The binder, a nanobody, covers a mostly helical face of a glycosyltransferase from Actinomycetota; the sequence shown may be one domain of that enzyme. This surface is mixed. Greasy side chains and two tryptophans lie beside arginines, and acidic residues sit along parts of its edge. A good partner therefore has to offer both oily surface and well-placed charge. All structures and binding outcomes here are computed, and none has been measured.

Target sequence: MTSYGQRVSRVHLAIESVGRGTLKPSRLILWLDDPEAFRALPRELVRLQARGLEVRLTENLGPHTKYYPYVASLQAHHLPLVTADDDIVYPRRWLHALYASYLAHPLDISCHWANRVKTGDNTIADYAQWLPCRSTEPRSDHFALGVSGVIYPPMMLDALARLGTRFTVVSPTADDIWLHWAALQTGLHIRQVSKTPRHFPLIPGTQQVTLRAGNVEQNGNDRWISGLYTAEDLQLLTAVPTRG

Starting binder sequence: QVQLVESGGGSVQAGGSLRLSCAASGTTLSDYFMGWFRQAPGKEREGVAALDARSGTQYYADSVKGRFTVSLDNAKNTVYLQMNSLKPEDTALYYCAAIFFDDNSPTTLNFERYWGQGTQVTVSA

Computed backbone of the complex, before any changes:
């Protein structure tokens, strides 16, 4: 999880919602890129540190800050990583559902909300046209949205470690695109844990500053998609399963 | 240039064993992610087992953990999938994949991905 600016004063609500779940994470890490915020944590975060929250300082990697510092911190990965946003109140079974899917399918990426990458005429359609996934089948054209949480298996984390910081060149403001593209290269599929995609309540007062607003307003997602995905990647996304 | 050739598939009764091989030519596998994937009729291709050849880390689908073992013989440049206690549900076309991320330059995105042609495994009840 990462947080910045005014959101740091309210992120404890998201963290508490994860901590009250039916399944507890082995580690819960908040990545900060502001040394002043790190030195002067709000009282609520200091209390959470006493209860086991890790608060760590890292460089500003934009939206990639929520996962990449963890990925880089280990030489090899043996545990899955769950990503969470700093402005969501998560339900009690949120982590349990992701972890259960991982245990059953440890070579799949699992999420609560995926969209389907729309293709046609040998192109990838505009990001805004991608519709929600209505299936629990694992597919390469399922695009996991970080907003509802995603669990990444160790193989994905090791692949991300090898890819390093190349996202700063090809997808600096859109971590979901980078993560989907990386999954596509590894052959790992994306599984939505339920037939209906789920989103969860936002924390009030956190909507004034978002990276998403910049990407949507400038069509930034479509720019990153057009520069990152190749014709070979498009073929993987359009492959039809063999039916018996 | 780079080619992956699977072998060792066939028909076997439930409870039997098979060893799949994936021999590589045109490159050395020592820095690749090596994966075994399978596809049953009417289903998506799914990951079965994988090996990070650089670190030796192994990954398994839950359905095969404890029954299947992935390994690399660097001298033969060959990846194996040892399949024990086979079940009818393991019936599929099995593919070998090799994935390389060129990490010599932090500013360029280069990768190599190769697939074999597949080898059929059929497990009768």
């Amino acid at each position: 999880m990462t947080s910045y600016g005014q959101r740091v004063s309210r992120v404890h609500l998201a963290i508490e919602s994860v901590g009250r779940g039916t399944l507890k994470p082995s580690r819960l890490i908040l990545w900060l890129d502001d040394p002043e915020a790190f030195r002067a944590l709000p009282r609520e975060l200091v209390r959470l540190q006493a209860r086991g929250l890790e608060v760590r300082l890292t460089e500003n990697l934009g939206p990639h800050t929520k996962y990449y510092p963890y990925v880089a911190s280990l030489q090899a990965h043996h545990l899955p990583l769950v990503t969470a946003d700093d402005d969501i109140v998560y339900p009690r079974r949120w982590l349990h559902a992701l972890y259960a899917s991982y245990l059953a399918h440890p070579l799949d990426i699992s999420c609560h909300w995926a969209n389907r990458v729309k293709t046609g005429d040998n192109t990838i359609a505009d990001y805004a046209q991608w519709l929600p996934c209505r299936s629990t089948e694992p597919r390469s054209d399922h695009f996991a949205l970080g907003v509802s949480g995603v669990i990444y298996p160790p193989m994905m984390l090791d692949a991300l470690a090898r890819l390093g910081t190349r996202f700063t060149v090809v997808s600096p403001t859109a971590d979901d695109i980078w993560l989907h593209w990386a999954a596509l290269q590894t052959g790992l599929h994306i599984r939505q844990v339920s037939k209906t995609p789920r989103h969860f309540p936002l924390i009030p007062g956190t909507q004034q500053v978002t990276l998403r607003a910049g990407n949507v307003e400038q069509n930034g997602n479509d720019r990153w998609i057009s520069g990152l995905y190749t014709a070979e990647d498009l073929q993987l996304l359009t492959a039809v399963p063999t039916r018996g | 240039q780079v080619q992956l050739v699977e072998s060792g598939g066939g028909s076997v009764q439930a409870g039997g064993s098979l060893r799949l091989s994936c021999a590589a030519s045109g490159t050395t596998l020592s820095d690749y992610f090596m994966g075994w994937f399978r596809q049953a009729p009417g289903k998506e291709r799914e990951g079965v087992a994988a090996l990070d050849a650089r670190s030796g880390t192994q990954y398994y689908a839950d359905s095969v953990k404890g029954r299947f073992t992935v390994s690399l013989d660097n001298a033969k440049n060959t990846v194996y999938l040892q399949m024990n206690s086979l079940k009818p549900e393991d019936t599929a076309l099995y593919y070998c994949a090799a994935i390389f991320f060129d990490d010599n330059s932090p500013t360029t995105l280069n990768f190599e991905r190769y697939w074999g042609q597949g080898t059929q495994v059929t497990v009768s009840a």

Residues are numbered sequentially along each chain, not by an antibody scheme. In the starting model, the binder's CDR3 does much of the work. Phe101 rests on target residues Ala159, Arg162, Leu163 and Gln185, while Leu109 and Phe111 reach the area around target Trp178 and Trp181. Arg113 forms salt bridges with target Glu232 and Asp233. From the other loops, binder Phe33 and Tyr59 cover the stretch from target Pro154 to Arg162.

### Aspartate at position 101

What happens when a small acid, aspartate, takes the place of Phe101 in CDR3? The variant is far inferior by the score, so Phe101 stays. Its ring lies against target Ala159, Arg162, Leu163 and Gln185, and with aspartate the model no longer places the residue confidently. Arg162 might welcome a negative charge, but the likely cost is the loss of a large greasy surface beside Leu163 and Ala159.

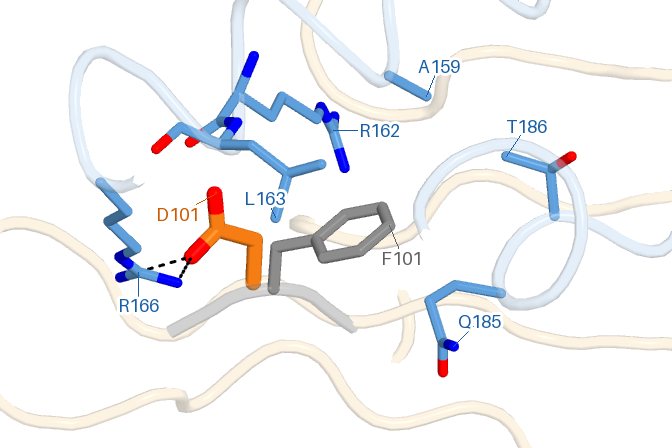
Aspartate in place of binder Phe101, with the old side chain gray, the new one orange, and target residues including Ala159, Arg162, Leu163 and Gln185 blue. Dashes in these pictures mark polar contacts in a single prediction; the description keeps to bonds found in a majority of the models.

### Tryptophan at 101, glutamate at 102

If an acid removes the aromatic ring, what about a bigger ring? This variant puts tryptophan in place of Phe101 and glutamate in place of Asp102, its CDR3 neighbor. It too is far inferior by the score, and the working design is unchanged. Neither new residue has a dependable position, whereas Phe101 had its greasy contacts and Asp102 a backbone hydrogen bond to target Arg166. Tryptophan's extra size may be hard to fit, but the two mutations came together and their effects can't be separated.

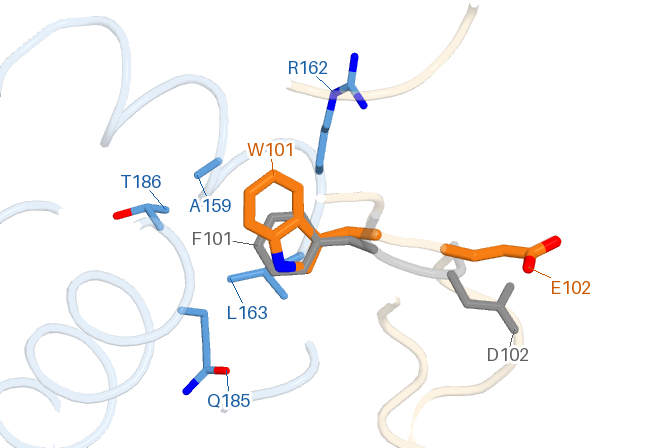
Tryptophan in place of binder Phe101 and glutamate in place of Asp102, near target Ala159, Arg162, Leu163, Gln185 and Thr186.

### Valine at position 109

Leu109, also in CDR3, sits against target Arg166, Val170, Trp178 and Trp181. Does it need its full length, or will valine in place of Leu109 do? By the score the two are about level, and leucine is kept. Valine touches the same four target residues. Both side chains are greasy, which probably matters more here than the small difference in size.

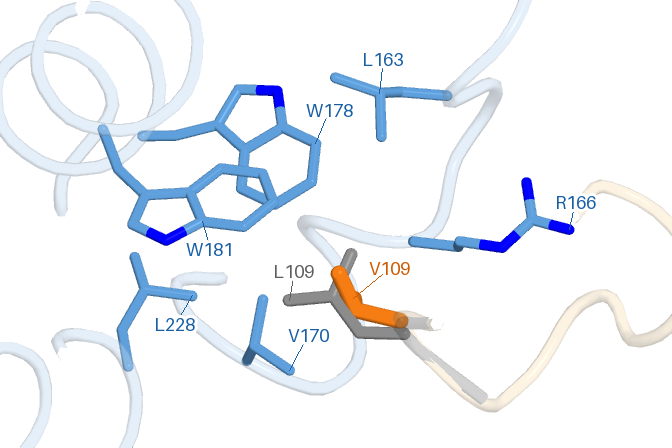
Valine in place of binder Leu109, among target residues including Arg166, Val170, Trp178 and Trp181.

### Phenylalanine at 31, aspartate at 33

Can CDR1 trade its chemistry around, with phenylalanine in place of Asp31 and aspartate in place of Phe33? The variant is far inferior by the score and is not carried forward. Before the change, Asp31 makes a backbone hydrogen bond to target Arg162, and Phe33 lies on target Asp158, Ala159 and Arg162. Afterward, neither position is modelled with confidence. An acid at 33 would give up aromatic surface and bring negative charge toward Asp158, a plausible problem, though the paired mutation at 31 may share the blame.

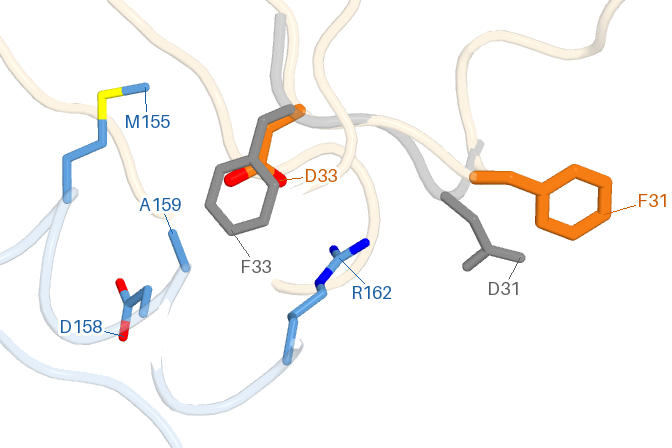
Aspartate in place of binder Phe33 and phenylalanine in place of Asp31, laid onto the earlier design's pose near target Met155, Asp158, Ala159 and Arg162.

### Tryptophan at 100, aspartate at 105

What do two further CDR3 mutations do, tryptophan in place of Phe100 and aspartate in place of Ser105? Together they are superior by the score, and both enter the working design. Position 100 has no steady contact with the target before or after. Position 105 keeps its backbone hydrogen bond to target Arg166, so the listed contacts don't show where the gain arises. One possibility is that aspartate's negative charge suits the neighborhood of the positive Arg166.

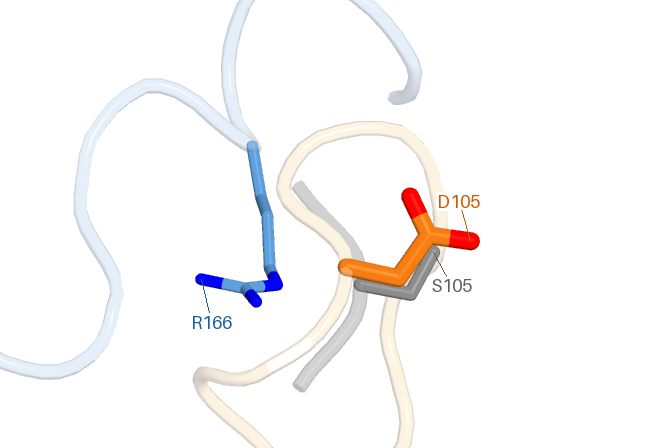
Aspartate in place of binder Ser105, beside target Arg166.

### Serine at 33, phenylalanine at 99

Could a small polar residue serve in CDR1 if CDR3 gained a ring? Here serine stands in place of Phe33 and phenylalanine in place of Ile99. The variant is far inferior by the score, and the working design stands. It loses any confident placement of Phe33's old contacts with target Asp158, Ala159 and Arg162, and of Ile99's with target Gln185 and Thr186. Serine offers much less greasy surface than phenylalanine, which may contribute, but the larger residue at 99 could matter too.

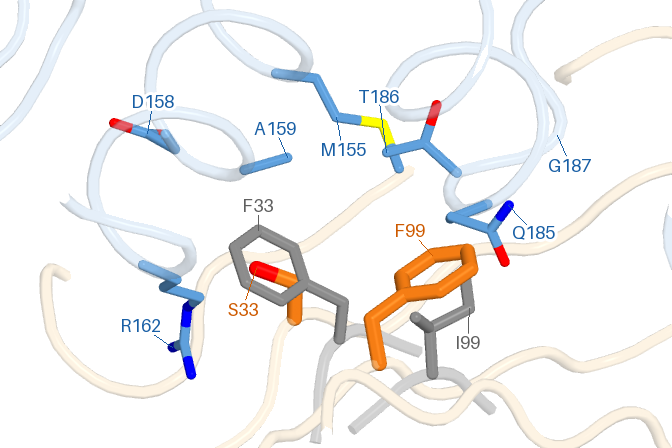
Phenylalanine in place of binder Ile99 and serine in place of Phe33, near target residues including Asp158, Ala159, Arg162, Gln185 and Thr186.

### Methionine at 59, tyrosine at 107

Tyr59 in CDR2 rests on target Pro154 and Met155 and also hydrogen-bonds to target Asp158. Is greasy contact alone enough there? The variant has methionine in place of Tyr59 and tyrosine in place of Thr107 in CDR3. By the score it is far inferior, so neither mutation is kept. Methionine actually extends its reach to target Pro106 and Leu107, but it has no hydroxyl group, and the bond to Asp158 disappears. That loss is a reasonable suspect. Position 107 only grazes target Val169 either way, while binder Leu109 loses its contact with target Val170.

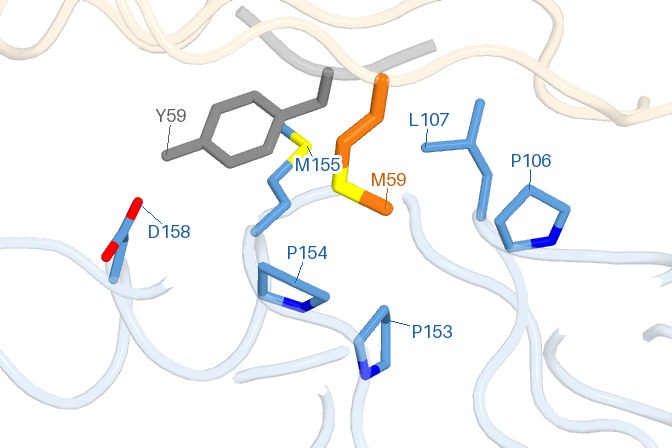
Methionine in place of binder Tyr59, near target Pro106, Leu107, Pro154, Met155 and Asp158.

### Lysine at position 113

Arg113, near the end of CDR3, pairs with target Glu232 and Asp233, hydrogen-bonds to target Gln185, and touches Gln185 and Leu236. Would lysine in place of Arg113, with the same positive charge, do the same job? It is inferior by the score, and arginine remains. Lysine makes only glancing contact with target Leu184, Gln185 and Leu236, and both salt bridges are gone. Arginine's broader charged group can engage several partners at once, which probably helps here.

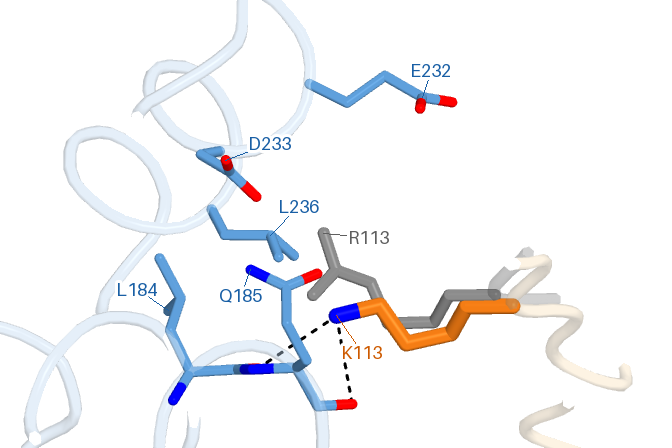
Lysine in place of binder Arg113, near target Leu184, Gln185, Glu232, Asp233 and Leu236.

### Lysine at position 54

The same swap can be asked of CDR2, where Arg54 lies against target Arg162 despite their like charges. Does lysine in place of Arg54 ease the situation? No: the variant is far inferior by the score, and Arg54 is retained. Lysine still rests on Arg162, and the close approach of like charges is no longer listed. On contacts alone the variant might have looked harmless, so they don't explain so large a drop.

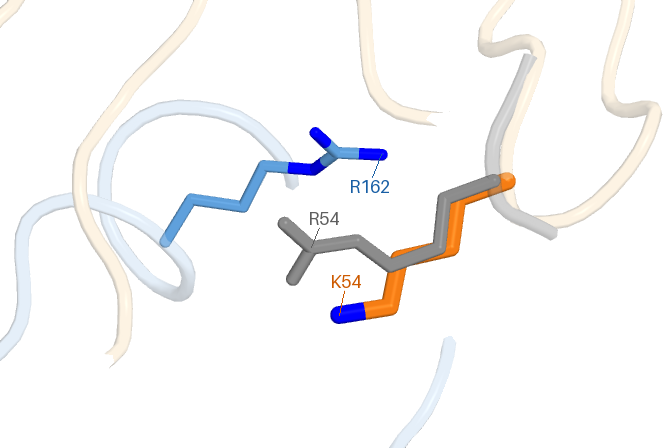
Lysine in place of binder Arg54, beside target Arg162.

### Serine at position 105

The working design now carries both Trp100 and Asp105. What if serine returns in place of Asp105 while Trp100 stays? The variant is inferior by the score, so Asp105 remains. The backbone hydrogen bond to target Arg166 is present in both cases, which points to the side chain as the source of the difference. This fits the idea that a negative charge is useful near Arg166, and it suggests that Asp105 matters to the earlier gain. Trp100's own share stays unknown.

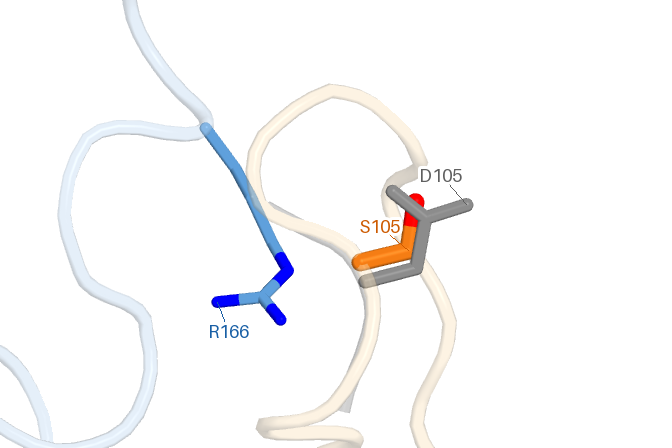
Serine in place of binder Asp105, beside target Arg166.

### Valine at position 108

Thr108 in CDR3 also holds target Arg166 through its backbone. Does its side-chain hydroxyl matter, or can valine, similar in size but greasy, stand in place of Thr108? The variant is superior by the score, and Val108 joins the working design. The backbone hydrogen bond persists, and elsewhere binder Glu44 now also rests against target Arg139. Since threonine's side chain had no listed contact with the target, its polarity was probably not needed for binding, though that alone doesn't account for the gain.

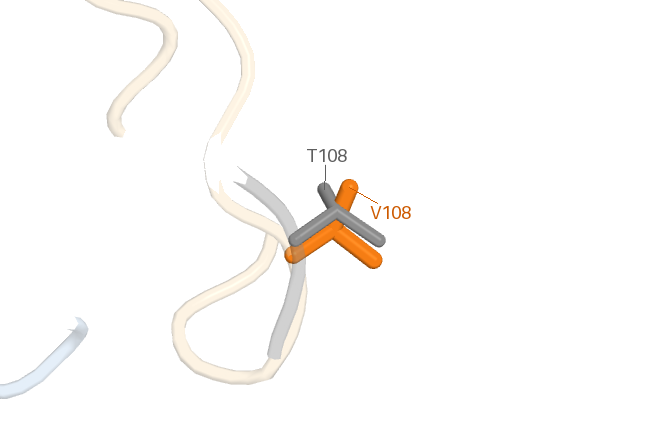
Valine in place of binder Thr108, where no target residue is close enough to be drawn.

### Glycine at 33, asparagine at 103

What if position 33 has no side chain at all? This variant places glycine in place of Phe33 and asparagine in place of Asp103 in CDR3. It is far inferior by the score, and both original residues stay. Phe33's contacts with target Asp158, Ala159 and Arg162 have no confident replacement. Asp103 had only light contact with target Arg162 and Arg166, and asparagine removes its negative charge. Losing the ring is the larger visible change, but the pair doesn't prove it is the cause.

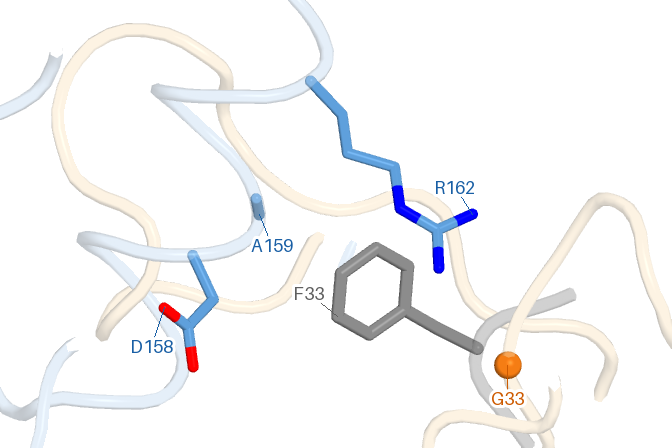
Glycine in place of binder Phe33, laid onto the earlier design's pose near target Asp158, Ala159 and Arg162.

### Valine at position 111

Phe111 in CDR3 lies on target Trp181 and Gln185. Is a ring needed there, or is valine in place of Phe111 enough? The smaller residue is superior by the score, and Val111 is carried forward. It still touches both Trp181 and Gln185, although binder Phe101 gives up its own contact with Gln185. A compact greasy side chain may simply fit this spot better than a bulky one.

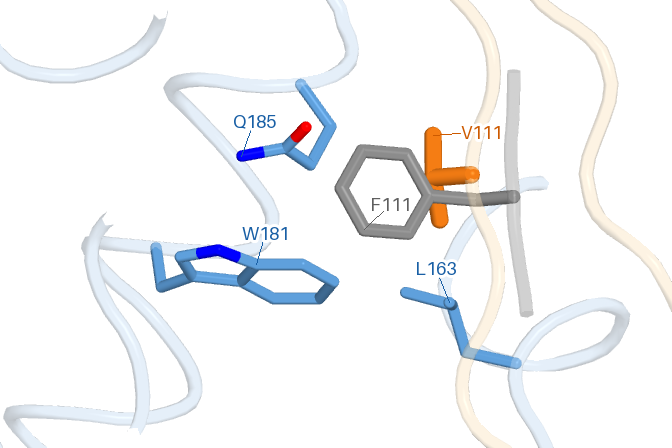
Valine in place of binder Phe111, near target Leu163, Trp181 and Gln185.

### Isoleucine at position 106

Pro106 in CDR3 only brushes target Arg166. Could isoleucine in place of Pro106 make more of the position? It does gain contact, resting on target Thr165, and binder Phe101 recovers its touch on Gln185. Even so, the variant is inferior by the score, and proline stays. The contacts don't explain the result, a reminder that more touching is not always better.

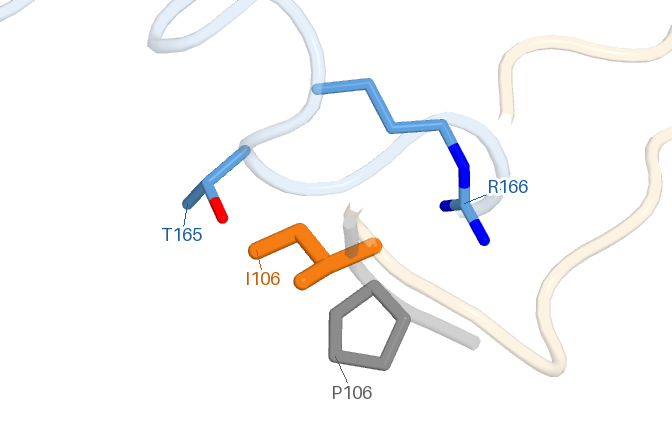
Isoleucine in place of binder Pro106, near target Thr165 and Arg166.

### Lysine at 59, proline at 111

Can a positive charge near target Asp158 replace tyrosine's hydrogen bond? The variant puts lysine in place of Tyr59 and, at the same time, proline in place of Val111. By the score it is far inferior, and the working design is unchanged. Neither residue is placed with confidence, so Tyr59's contacts with target Pro154, Met155 and Asp158 and Val111's with target Trp181 and Gln185 are all in doubt. Lysine lacks tyrosine's aromatic surface, which may hurt, but proline could be equally responsible.

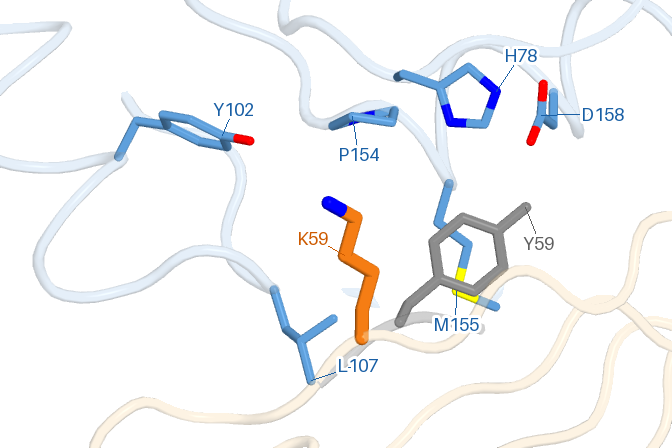
Lysine in place of binder Tyr59, near target residues including Leu107, Pro154, Met155 and Asp158.

### Leucine at 59, phenylalanine at 109

Last, what do leucine in place of Tyr59 and phenylalanine in place of Leu109 do together? The variant is far inferior by the score, and neither mutation is adopted. Leucine touches target Leu107 and Pro154 but loses Met155 and the hydrogen bond to Asp158. Phenylalanine keeps all four of Leu109's target neighbors. Elsewhere, binder Phe33 and Phe101 gain contacts while Phe37 and Asp62 lose theirs. The missing polar group at 59 is again a plausible cause, with the added bulk at 109 as another.

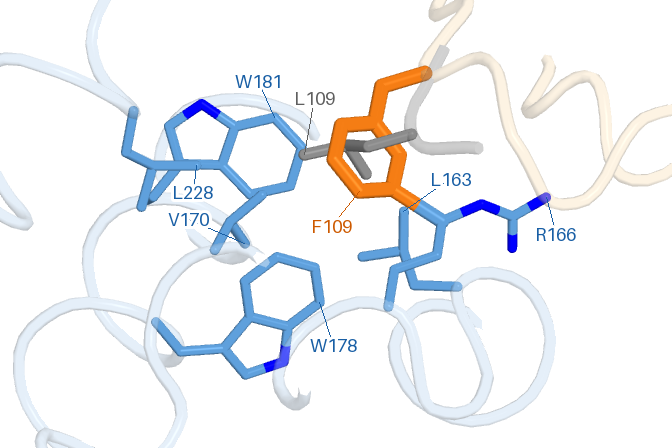
Phenylalanine in place of binder Leu109, among target residues including Arg166, Val170, Trp178 and Trp181.

### The final design and what this target wants

The best design overall is the one completed by valine at 111. It carries Trp100, Asp105, Val108 and Val111, and is far superior to the starting design by the score.

Final binder sequence: QVQLVESGGGSVQAGGSLRLSCAASGTTLSDYFMGWFRQAPGKEREGVAALDARSGTQYYADSVKGRFTVSLDNAKNTVYLQMNSLKPEDTALYYCAAIWFDDNDPTVLNVERYWGQGTQVTVSA

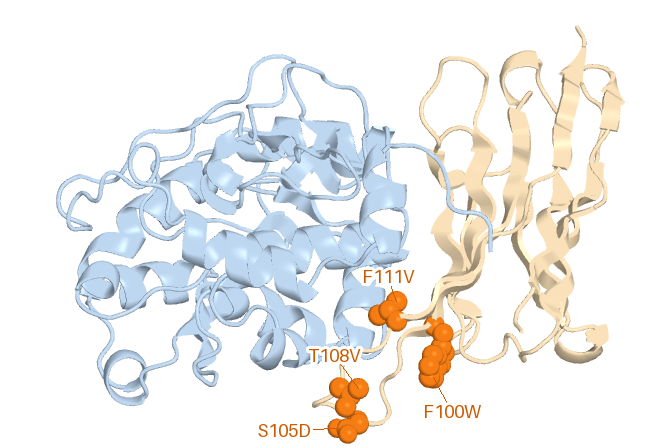
The whole final complex, with the target pale blue, the binder pale orange, and the side chains that differ from the start shown as orange spheres.

For the helical face around target Ala159, Arg162 and Leu163, the predictions favor phenylalanine at binder position 101; aspartate alone fails badly there, and tryptophan fails alongside a second mutation. They also favor phenylalanine at 33, since aspartate, serine and glycine all do poorly, though each was tested with a partner. At 59, tyrosine combines greasy contact with a hydrogen bond to target Asp158. Methionine, lysine and leucine all fall far behind, again only in pairs.

Near target Trp181, modest greasy side chains look best: valine at 111, and leucine or valine at 109. Around target Arg166, the predictions favor aspartate at 105 and valine at 108, with the backbone hydrogen bonds kept. Arginine is preferred to lysine at both 113, where it meets target acids, and 54, where the reason is unclear. Proline is the better choice at 106. Tryptophan at 100 came with a gain but was never tested alone.

The changes to avoid, then, are those that strip aromatic surface from 33, 59 or 101, or that treat lysine as equal to arginine. Nor should an added contact be taken as proof of a better predicted binder.